# Substitutions in a nanobody directed at an Adhaeribacter GNAT family acetyltransferase

The nanobody covered the N-terminal strand of its target, a GNAT family acetyltransferase from Adhaeribacter, together with a neighboring helix and the loop leading into it. All structures were modeled, and every effect on binding is a prediction, not a measurement.

Target sequence: MEINIKKLTVQDSAAVAELTTQLGYQTTGTTTAELISEILDSANHLALVAETGNQVVGWVHAFYAVRLESGRFVEIGGLVVDEKYRGKGIGKILIEAVKQWSRQRQITHLKVRCSTKRLASHQFYLKASFTETKEQKIFGLEL

Starting nanobody, numbered sequentially rather than by an antibody scheme: EVQLVESGGGLVQAGGSLRLSCVASGIDLEDDELAWYRQPPGNERDWVATIYKETLAYADSVKGRFTVSRDNAKNTLYLQMNSLEPEDTATYYCWDYDEEIWGQGTLVTVSS

Predicted starting complex, target first:
Amino acid sequence: MEINIKKLTVQDSAAVAELTTQLGYQTTGTTTAELISEILDSANHLALVAETGNQVVGWVHAFYAVRLESGRFVEIGGLVVDEKYRGKGIGKILIEAVKQWSRQRQITHLKVRCSTKRLASHQFYLKASFTETKEQKIFGLEL
Amino acid sequence: EVQLVESGGGLVQAGGSLRLSCVASGIDLEDDELAWYRQPPGNERDWVATIYKETLAYADSVKGRFTVSRDNAKNTLYLQMNSLEPEDTATYYCWDYDEEIWGQGTLVTVSS
Repeated sequence: MEINIKKLTVQDSAAVAELTTQLGYQTTGTTTAELISEILDSANHLALVAETGNQVVGWVHAFYAVRLESGRFVEIGGLVVDEKYRGKGIGKILIEAVKQWSRQRQITHLKVRCSTKRLASHQFYLKASFTETKEQKIFGLEL
Repeated sequence: EVQLVESGGGLVQAGGSLRLSCVASGIDLEDDELAWYRQPPGNERDWVATIYKETLAYADSVKGRFTVSRDNAKNTLYLQMNSLEPEDTATYYCWDYDEEIWGQGTLVTVSS
């Protein structure tokens, strides 16, 4: 199969929202378009889509981060491949694009957060040369 | 010793075609994730195309004009470049993600 990798745009918002629900998040095309617009305004974010025949079949979002206790790194905020297109190398191709973007910024540390329930995702990242470092509790507060 | 050697570059008129080859020695390219990159004069290396498993992936700038392929019997990666434009002028490199090695590059110059 042939795919094209291009920068994510607001015109991709409906397709990105659809794929995002496969991760288990509830979202809309409108909310997704607003987030994409904000991401595109920043040099510290990378967002790409994979397309086949003008159909979006995957996306990746990554960003530069800095924390006082752990330094500078690139974090993968999300990586989705349409369930019908999994196992074809698309996820790894998207990860390699993130690696290259990170290297161009002279950042050699990549991180991804993955739910403990997503066992297939754990195996995917292990095969992509990530190592498990820790588990965390996430606490939220609405203001 | 593991090596990737590109060839097939040259001078071509806009609208023309070239086929680049990348021959591997010391390794087997079968099942590896392989890519073509290009470096325009005075610029960084840009990704062009990748072949991995049954997937062929292309940068949007070369969509429909370039085709990546592999001949496992010849241990060779190819890039067929059609409808060449002056902005395609660059040194082209092959890259093996599994071995983390580059070729030496082959120069493509597209004249208007």

Initially, the binder's CDR2 paired backbone to backbone with target Met1, Ile3 and Ile5, while CDR1, CDR3 and framework residues met the helix between target Lys92 and Gln100. Each mutant was made from, and compared with, the best design so far, termed the baseline.

## 1. Leu56Thr

The Leu56Thr mutant's predicted grip on the target was far looser than before. Binder Leu56, in CDR2, had formed backbone hydrogen bonds with target Met1 and Ile3 and rested against Glu2. Threonine can make the same backbone bonds, and because the mutant could not be placed reliably, contacts did not explain the loss. The starting design remained the baseline.

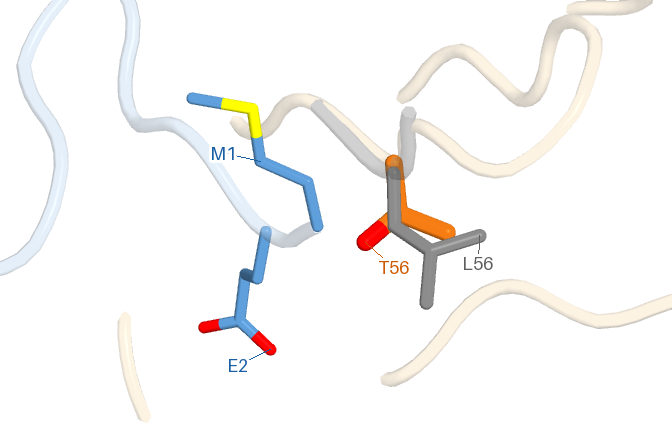
Leu56Thr beside target Met1 and Glu2, with the old side chain in gray, the new one in orange and target residues in blue. These views use one predicted model apiece and draw its polar contacts as dashes; only those that persist from model to model count as bonds in the text.

## 2. Glu33Ala

Glu33Ala produced tighter predicted binding than the baseline. Binder Glu33, in CDR1, had formed a salt bridge with target Lys92 but lay near the like-charged Glu96. Alanine kept a contact with Lys92, and relief of that repulsion may have helped. In CDR3, binder Asp98 took over the bridge to target Lys92 and binder Glu100 paired with target Arg103, although binder Arg45 lost a hydrogen bond to target Gln100. This mutant became the baseline.

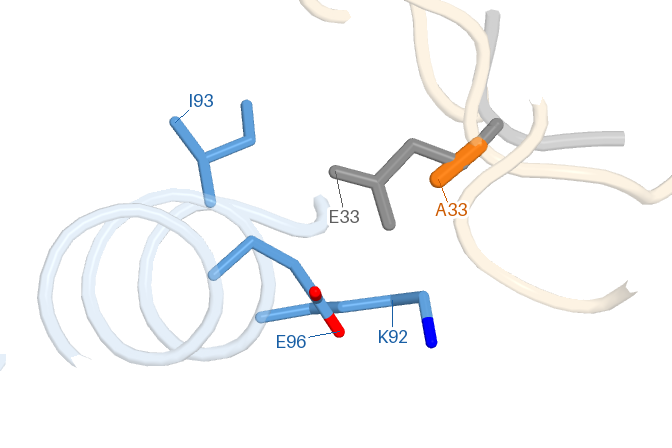
Glu33Ala with target Lys92, Ile93 and Glu96.

## 3. Leu29Ile

For the binder carrying Leu29Ile, the computed association was about on par with the baseline. Neither isomer made steady target contact from this CDR1 position, consistent with the lack of effect. Leucine was retained.

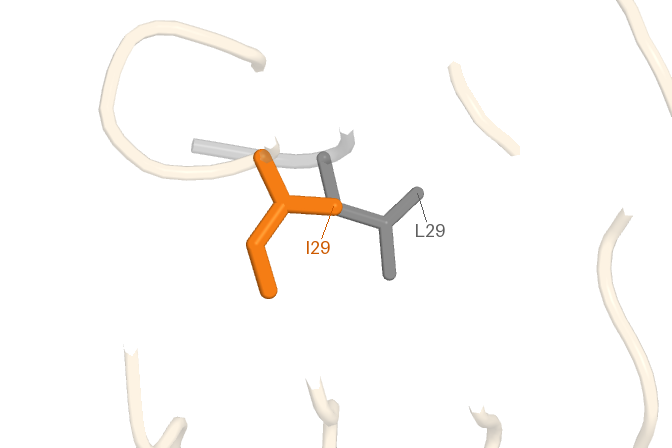
Leu29Ile, with no target residue near enough to be drawn.

## 4. Tyr58Ile

Next to the baseline, the Tyr58Ile mutant was predicted to bind worse. Binder Tyr58, in CDR2, had lain against target Glu2 and hydrogen-bonded to the backbone of Ile3 and Ile5. Isoleucine kept the first two interactions but lost the bond to Ile5, suggesting that a branched side chain fitted this strand less well than a flat ring. New contacts from binder Tyr52 and Lys53 did not compensate, and tyrosine was kept.

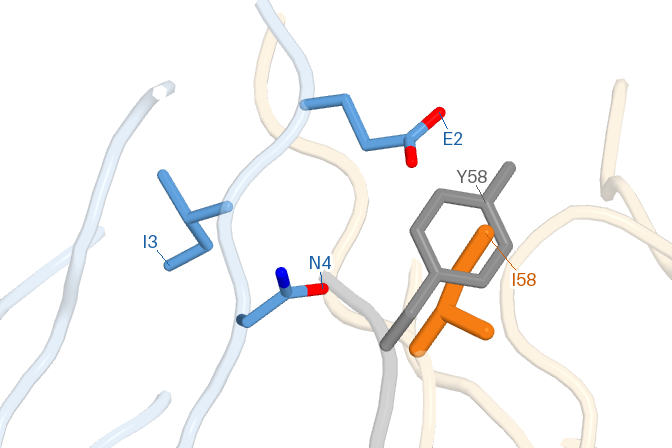
Tyr58Ile with target Glu2, Ile3 and Asn4.

## 5. Thr50Val + Tyr58Asp

The Thr50Val + Tyr58Asp mutant's modeled grip was far looser than before. In CDR2, binder Thr50 had touched target Ile93, and Tyr58 had lined the N-terminal strand. No dependable binding geometry emerged. Aspartate may have been repelled by target Glu2, but its effect could not be separated from that of valine. Both were discarded.

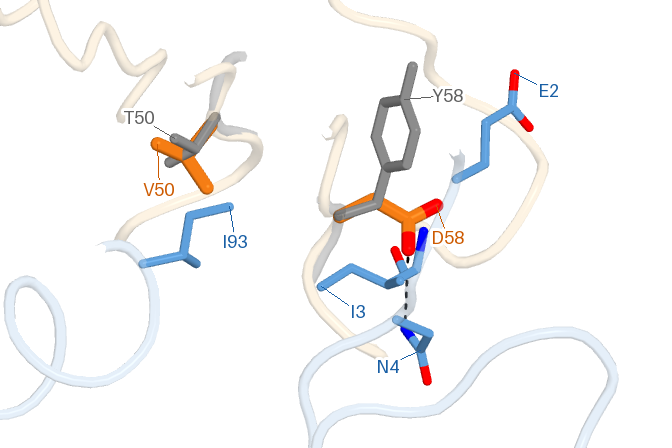
Thr50Val + Tyr58Asp with target Glu2, Ile3, Asn4 and Ile93.

## 6. Glu54Asp

Glu54Asp produced predicted binding roughly equivalent to the baseline. The shorter CDR2 side chain no longer touched or formed a salt bridge with target Lys88, but the backbone bond to Met1 persisted. Binder Lys53 gained a hydrogen bond to the backbone of target Gly87, while binder Thr55 lost contact with target Ile93. The salt bridge thus appeared dispensable, although glutamate was retained.

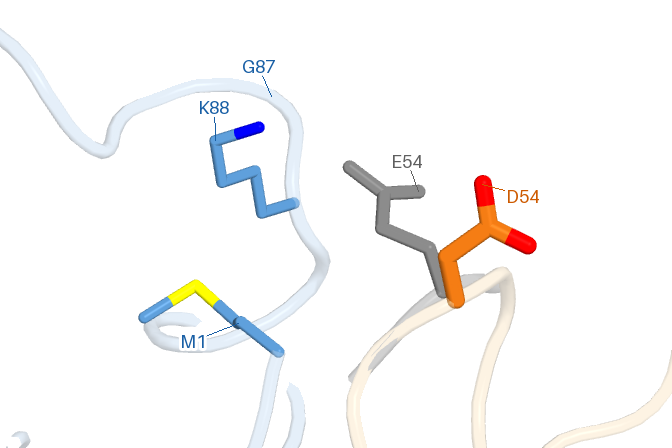
Glu54Asp with target Met1, Gly87 and Lys88.

## 7. Leu56Thr + Tyr97Ser

For the binder carrying Leu56Thr + Tyr97Ser, the predicted association was favored over the baseline. Binder Thr56 preserved the backbone bonds to target Met1 and Ile3 without leucine's contact with Glu2. In CDR3, the smaller Ser97 still touched target Glu96. Binder Tyr52 and Trp95 gained contacts with target Ile93 and Arg103, respectively, while binder Ala33 drew away from target Lys92.

Removing the tyrosine ring may have let the binder settle against the helix. However, this design differed from mutant 1 at both positions 33 and 97, so no single substitution could be credited, and the effect of Thr56 appeared to depend on context. The double mutant became the baseline.

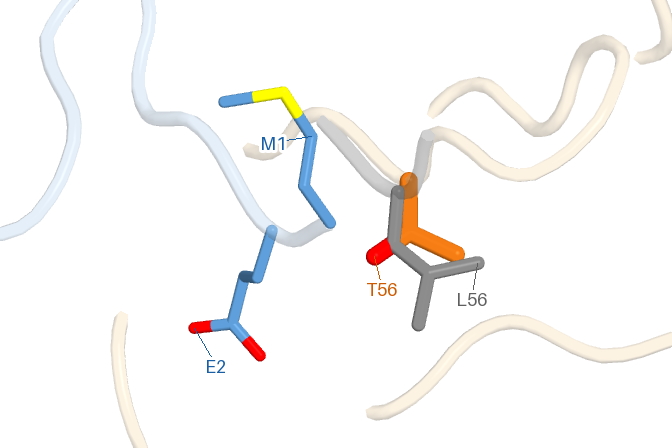
Leu56Thr with target Met1 and Glu2.

## 8. Ala57Leu

Next to the baseline, the Ala57Leu mutant was predicted to bind far worse. Binder Ala57, in CDR2, had fitted against target Ile3 and Ile93, where strand meets helix. Leucine instead lay along Ile3, Asn4 and Ile5. Despite some new hydrogen bonds elsewhere, framework residues Tyr37, Arg45 and Trp47 lost their contacts with target Gln100, Gln104 and Ile5, respectively. The added bulk probably displaced the binder, and alanine was kept.

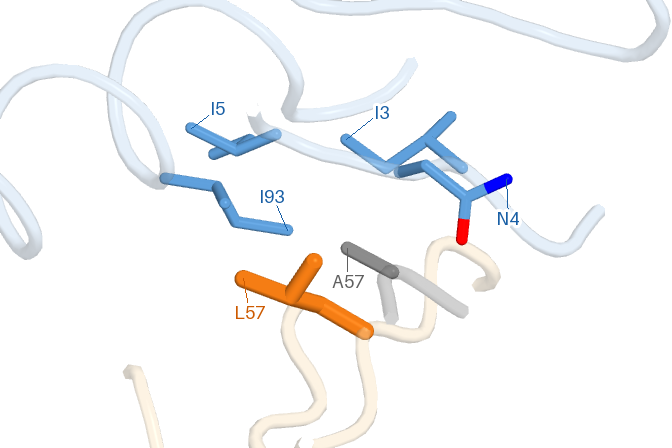
Ala57Leu with target Ile3, Asn4, Ile5 and Ile93.

## 9. Ala33Glu + Tyr58His

The Ala33Glu + Tyr58His mutant's computed grip was scarcely tighter or looser than before. Whereas binder Ala33 had only grazed target Lys92, glutamate restored the salt bridge and also touched Ile93 and Glu96. Binder His58 hydrogen-bonded to target Glu2, as did Thr56, but lacked tyrosine's backbone bonds to Ile3 and Ile5. Binder Trp47 and Ala57 also lost contact with target Ile5 and Ile93, respectively. Gains and losses may have offset each other, and neither substitution was adopted.

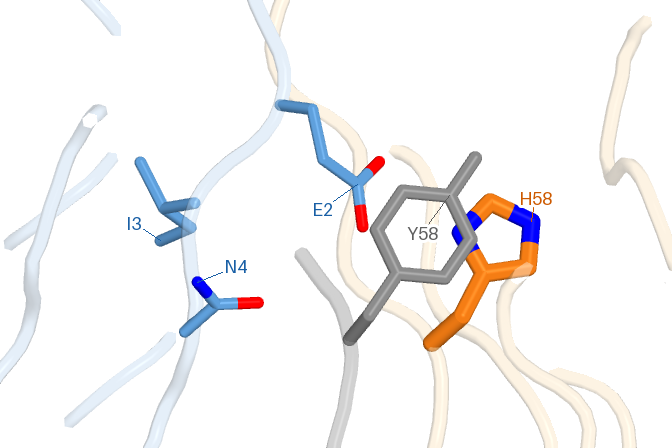
Tyr58His with target Glu2, Ile3 and Asn4.

## 10. Asp98Thr

Asp98Thr produced about the same predicted binding as the baseline. Binder Asp98, in CDR3, had formed a salt bridge with target Lys92, whereas threonine made no lasting contact. The bridge apparently contributed little, as is common for charge pairs that compete with water. The baseline was unchanged.

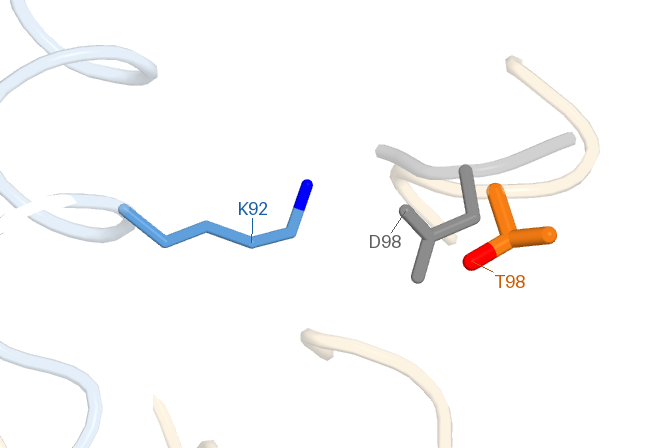
Asp98Thr with target Lys92.

## 11. Tyr52Arg + Ser97Arg

For the binder carrying Tyr52Arg + Ser97Arg, the predicted association was strongly disfavored relative to the baseline. Binder Tyr52, in CDR2, had covered target Gly89, Lys92 and Ile93, and Ser97 had touched target Glu96. The model gave no trustworthy placement. Arginine might have been repelled by target Lys92 at position 52 or been too large at position 97, but the two effects were not separated. Both substitutions were dropped.

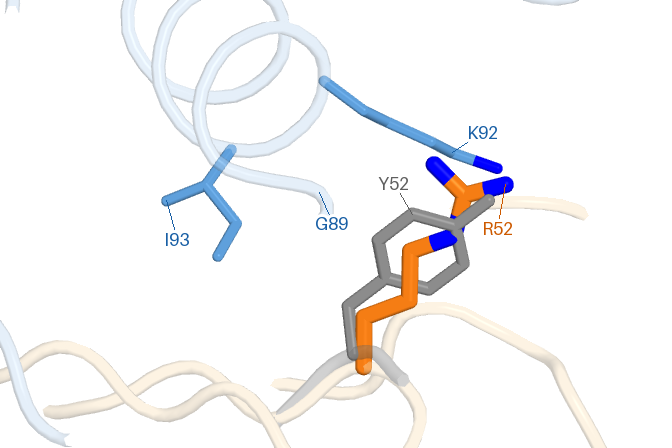
Tyr52Arg, laid onto the earlier design's pose, with target Gly89, Lys92 and Ile93.

## 12. Tyr58Glu

Next to the baseline, the Tyr58Glu mutant was expected to bind worse. Glutamate lost tyrosine's contact with target Glu2 and its backbone bonds to Ile3 and Ile5, and placed a negative charge near Glu2. Binder Ala57 also separated from target Ile93. Loss of the ring together with charge repulsion was a plausible cause, consistent with the aspartate-containing mutant 5. Tyrosine was retained.

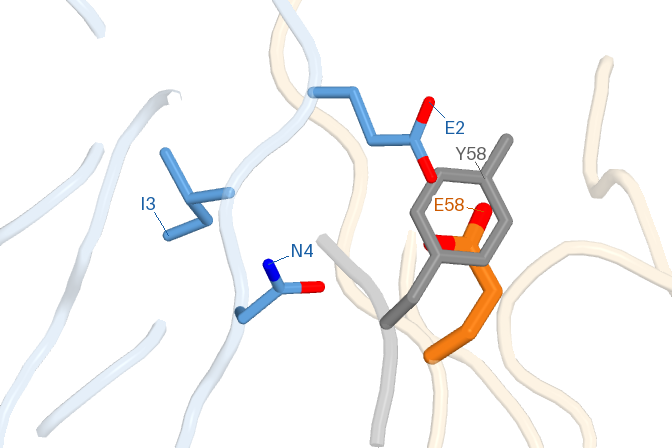
Tyr58Glu with target Glu2, Ile3 and Asn4.

## 13. Lys53Gln

The Lys53Gln mutant's predicted grip was essentially unchanged. Both side chains at this CDR2 position only brushed the target loop of Gly87, Lys88 and Gly89, so the positive charge seemed to matter little. Lysine stayed in the baseline.

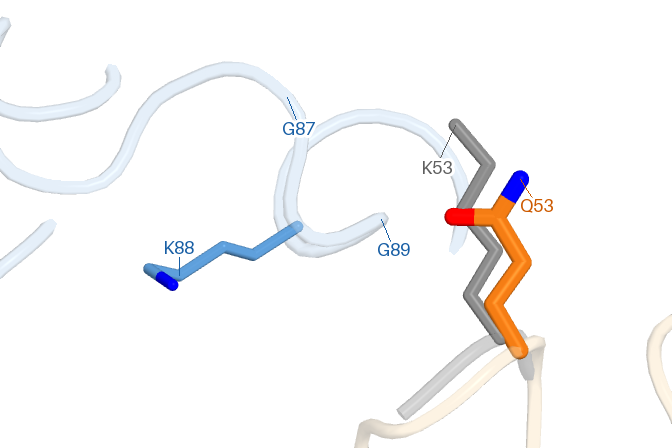
Lys53Gln with target Gly87, Lys88 and Gly89.

## 14. Tyr52His + Lys53Gly

Tyr52His + Lys53Gly produced far looser modeled binding than the baseline. Binder His52 touched the same target residues as tyrosine (Gly89, Lys92 and Ile93), while Gly53 gave up lysine's marginal loop contacts. Binder Tyr37 gained hydrogen bonds to target Glu96 and Arg103, but binder Trp47 and Ala57 lost hold of target Ile5 and Ile3, respectively. A smaller ring, a more flexible CDR2 or both may have shifted the interface. Neither substitution was kept.

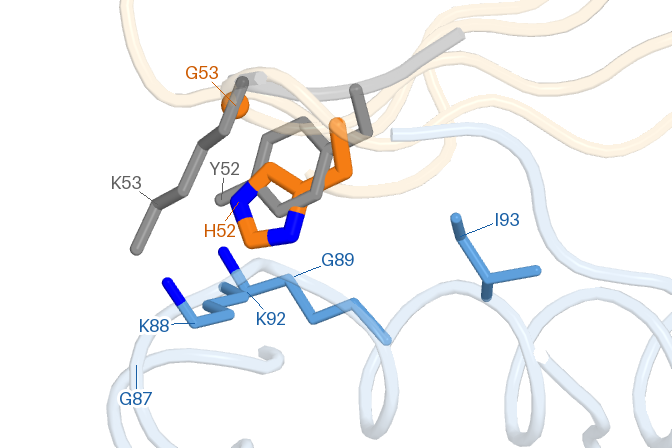
Tyr52His + Lys53Gly with target Gly87, Lys88, Gly89, Lys92 and Ile93.

## 15. Ala33Leu

For the binder carrying Ala33Leu, the computed association was favored over the baseline. Alanine had hardly reached target Lys92, whereas leucine nestled against Lys92, Ile93 and Glu96. It probably filled space along the helix without bringing a negative charge near Glu96. Binder Trp95 and Ser97 also gained hydrogen bonds to target Glu96, and binder Ala57 reached target Ile5. This mutant became the baseline.

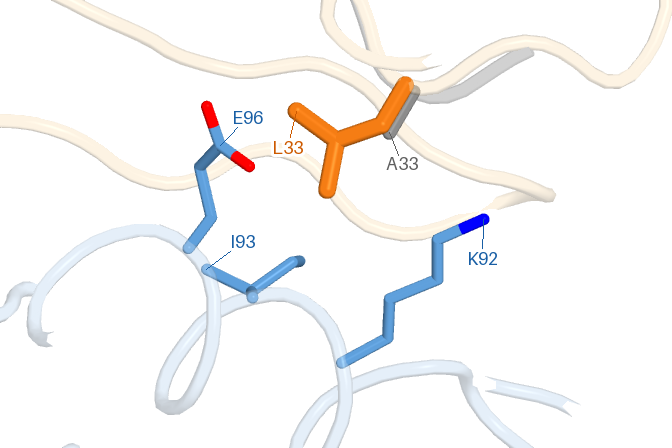
Ala33Leu with target Lys92, Ile93 and Glu96.

## 16. Ala57Lys

Next to the baseline, the Ala57Lys mutant was predicted to bind far worse. Binder Ala57 had sat against target Ile3 and Ile5, and the lysine variant could not be positioned with confidence. As with leucine, the site probably lacked room, and burying a charge among isoleucines would add a further penalty. Alanine was retained.

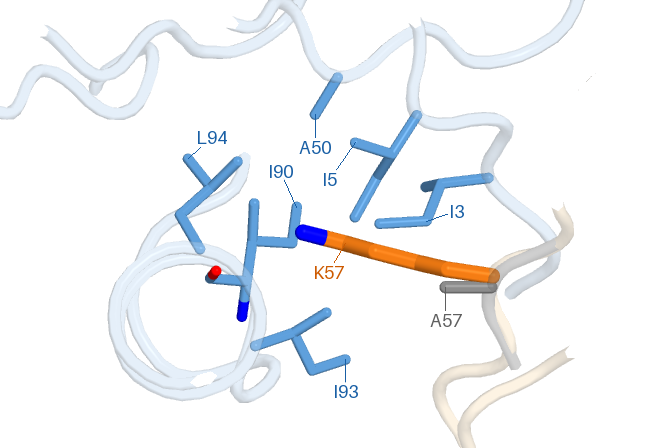
Ala57Lys, laid onto the earlier design's pose, with target Ile3, Ile5, Ala50, Ile90, Ile93 and Leu94.

## Best design and target preferences

The best design was mutant 15, which differed from the start by Glu33Leu + Leu56Thr + Tyr97Ser. Its interface was modeled with confidence, and its predicted binding was far better than that of the starting nanobody.

Final sequence: EVQLVESGGGLVQAGGSLRLSCVASGIDLEDDLLAWYRQPPGNERDWVATIYKETTAYADSVKGRFTVSRDNAKNTLYLQMNSLEPEDTATYYCWDSDEEIWGQGTLVTVSS

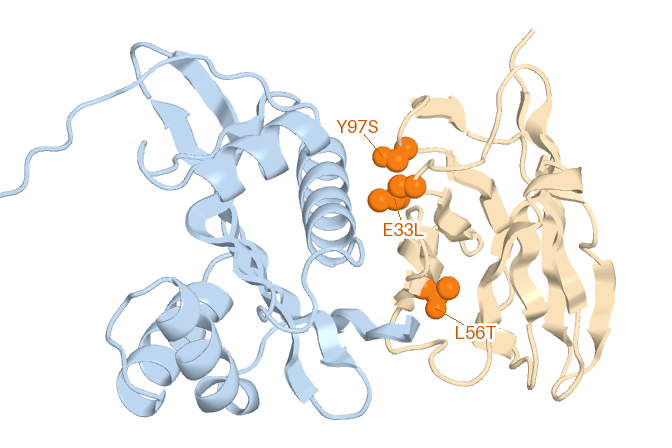
The final complex, with the target in pale blue, the binder in pale orange and side chains that differ from the start as orange spheres.

Along the target's N-terminal strand, the predictions favored backbone pairing of binder positions 54, 56 and 58 with target Met1, Ile3 and Ile5. They favored a small residue, alanine, at position 57 and an aromatic one, tyrosine, at position 58. On the helix, the preferred binder had a nonpolar leucine at position 33 and retained Tyr52, both covering target Lys92 and Ile93. Binder Trp95 and Ser97 donated hydrogen bonds to target Glu96, although Ser97 was favored only as tested, together with Thr56.

Conservative changes at binder positions 29 and 53 made little predicted difference, as did removing the salt bridges from positions 54 and 98. The predictions argued against bulk or charge at position 57, against isoleucine or an acid at position 58 beside target Glu2, and against both double substitutions that replaced Tyr52.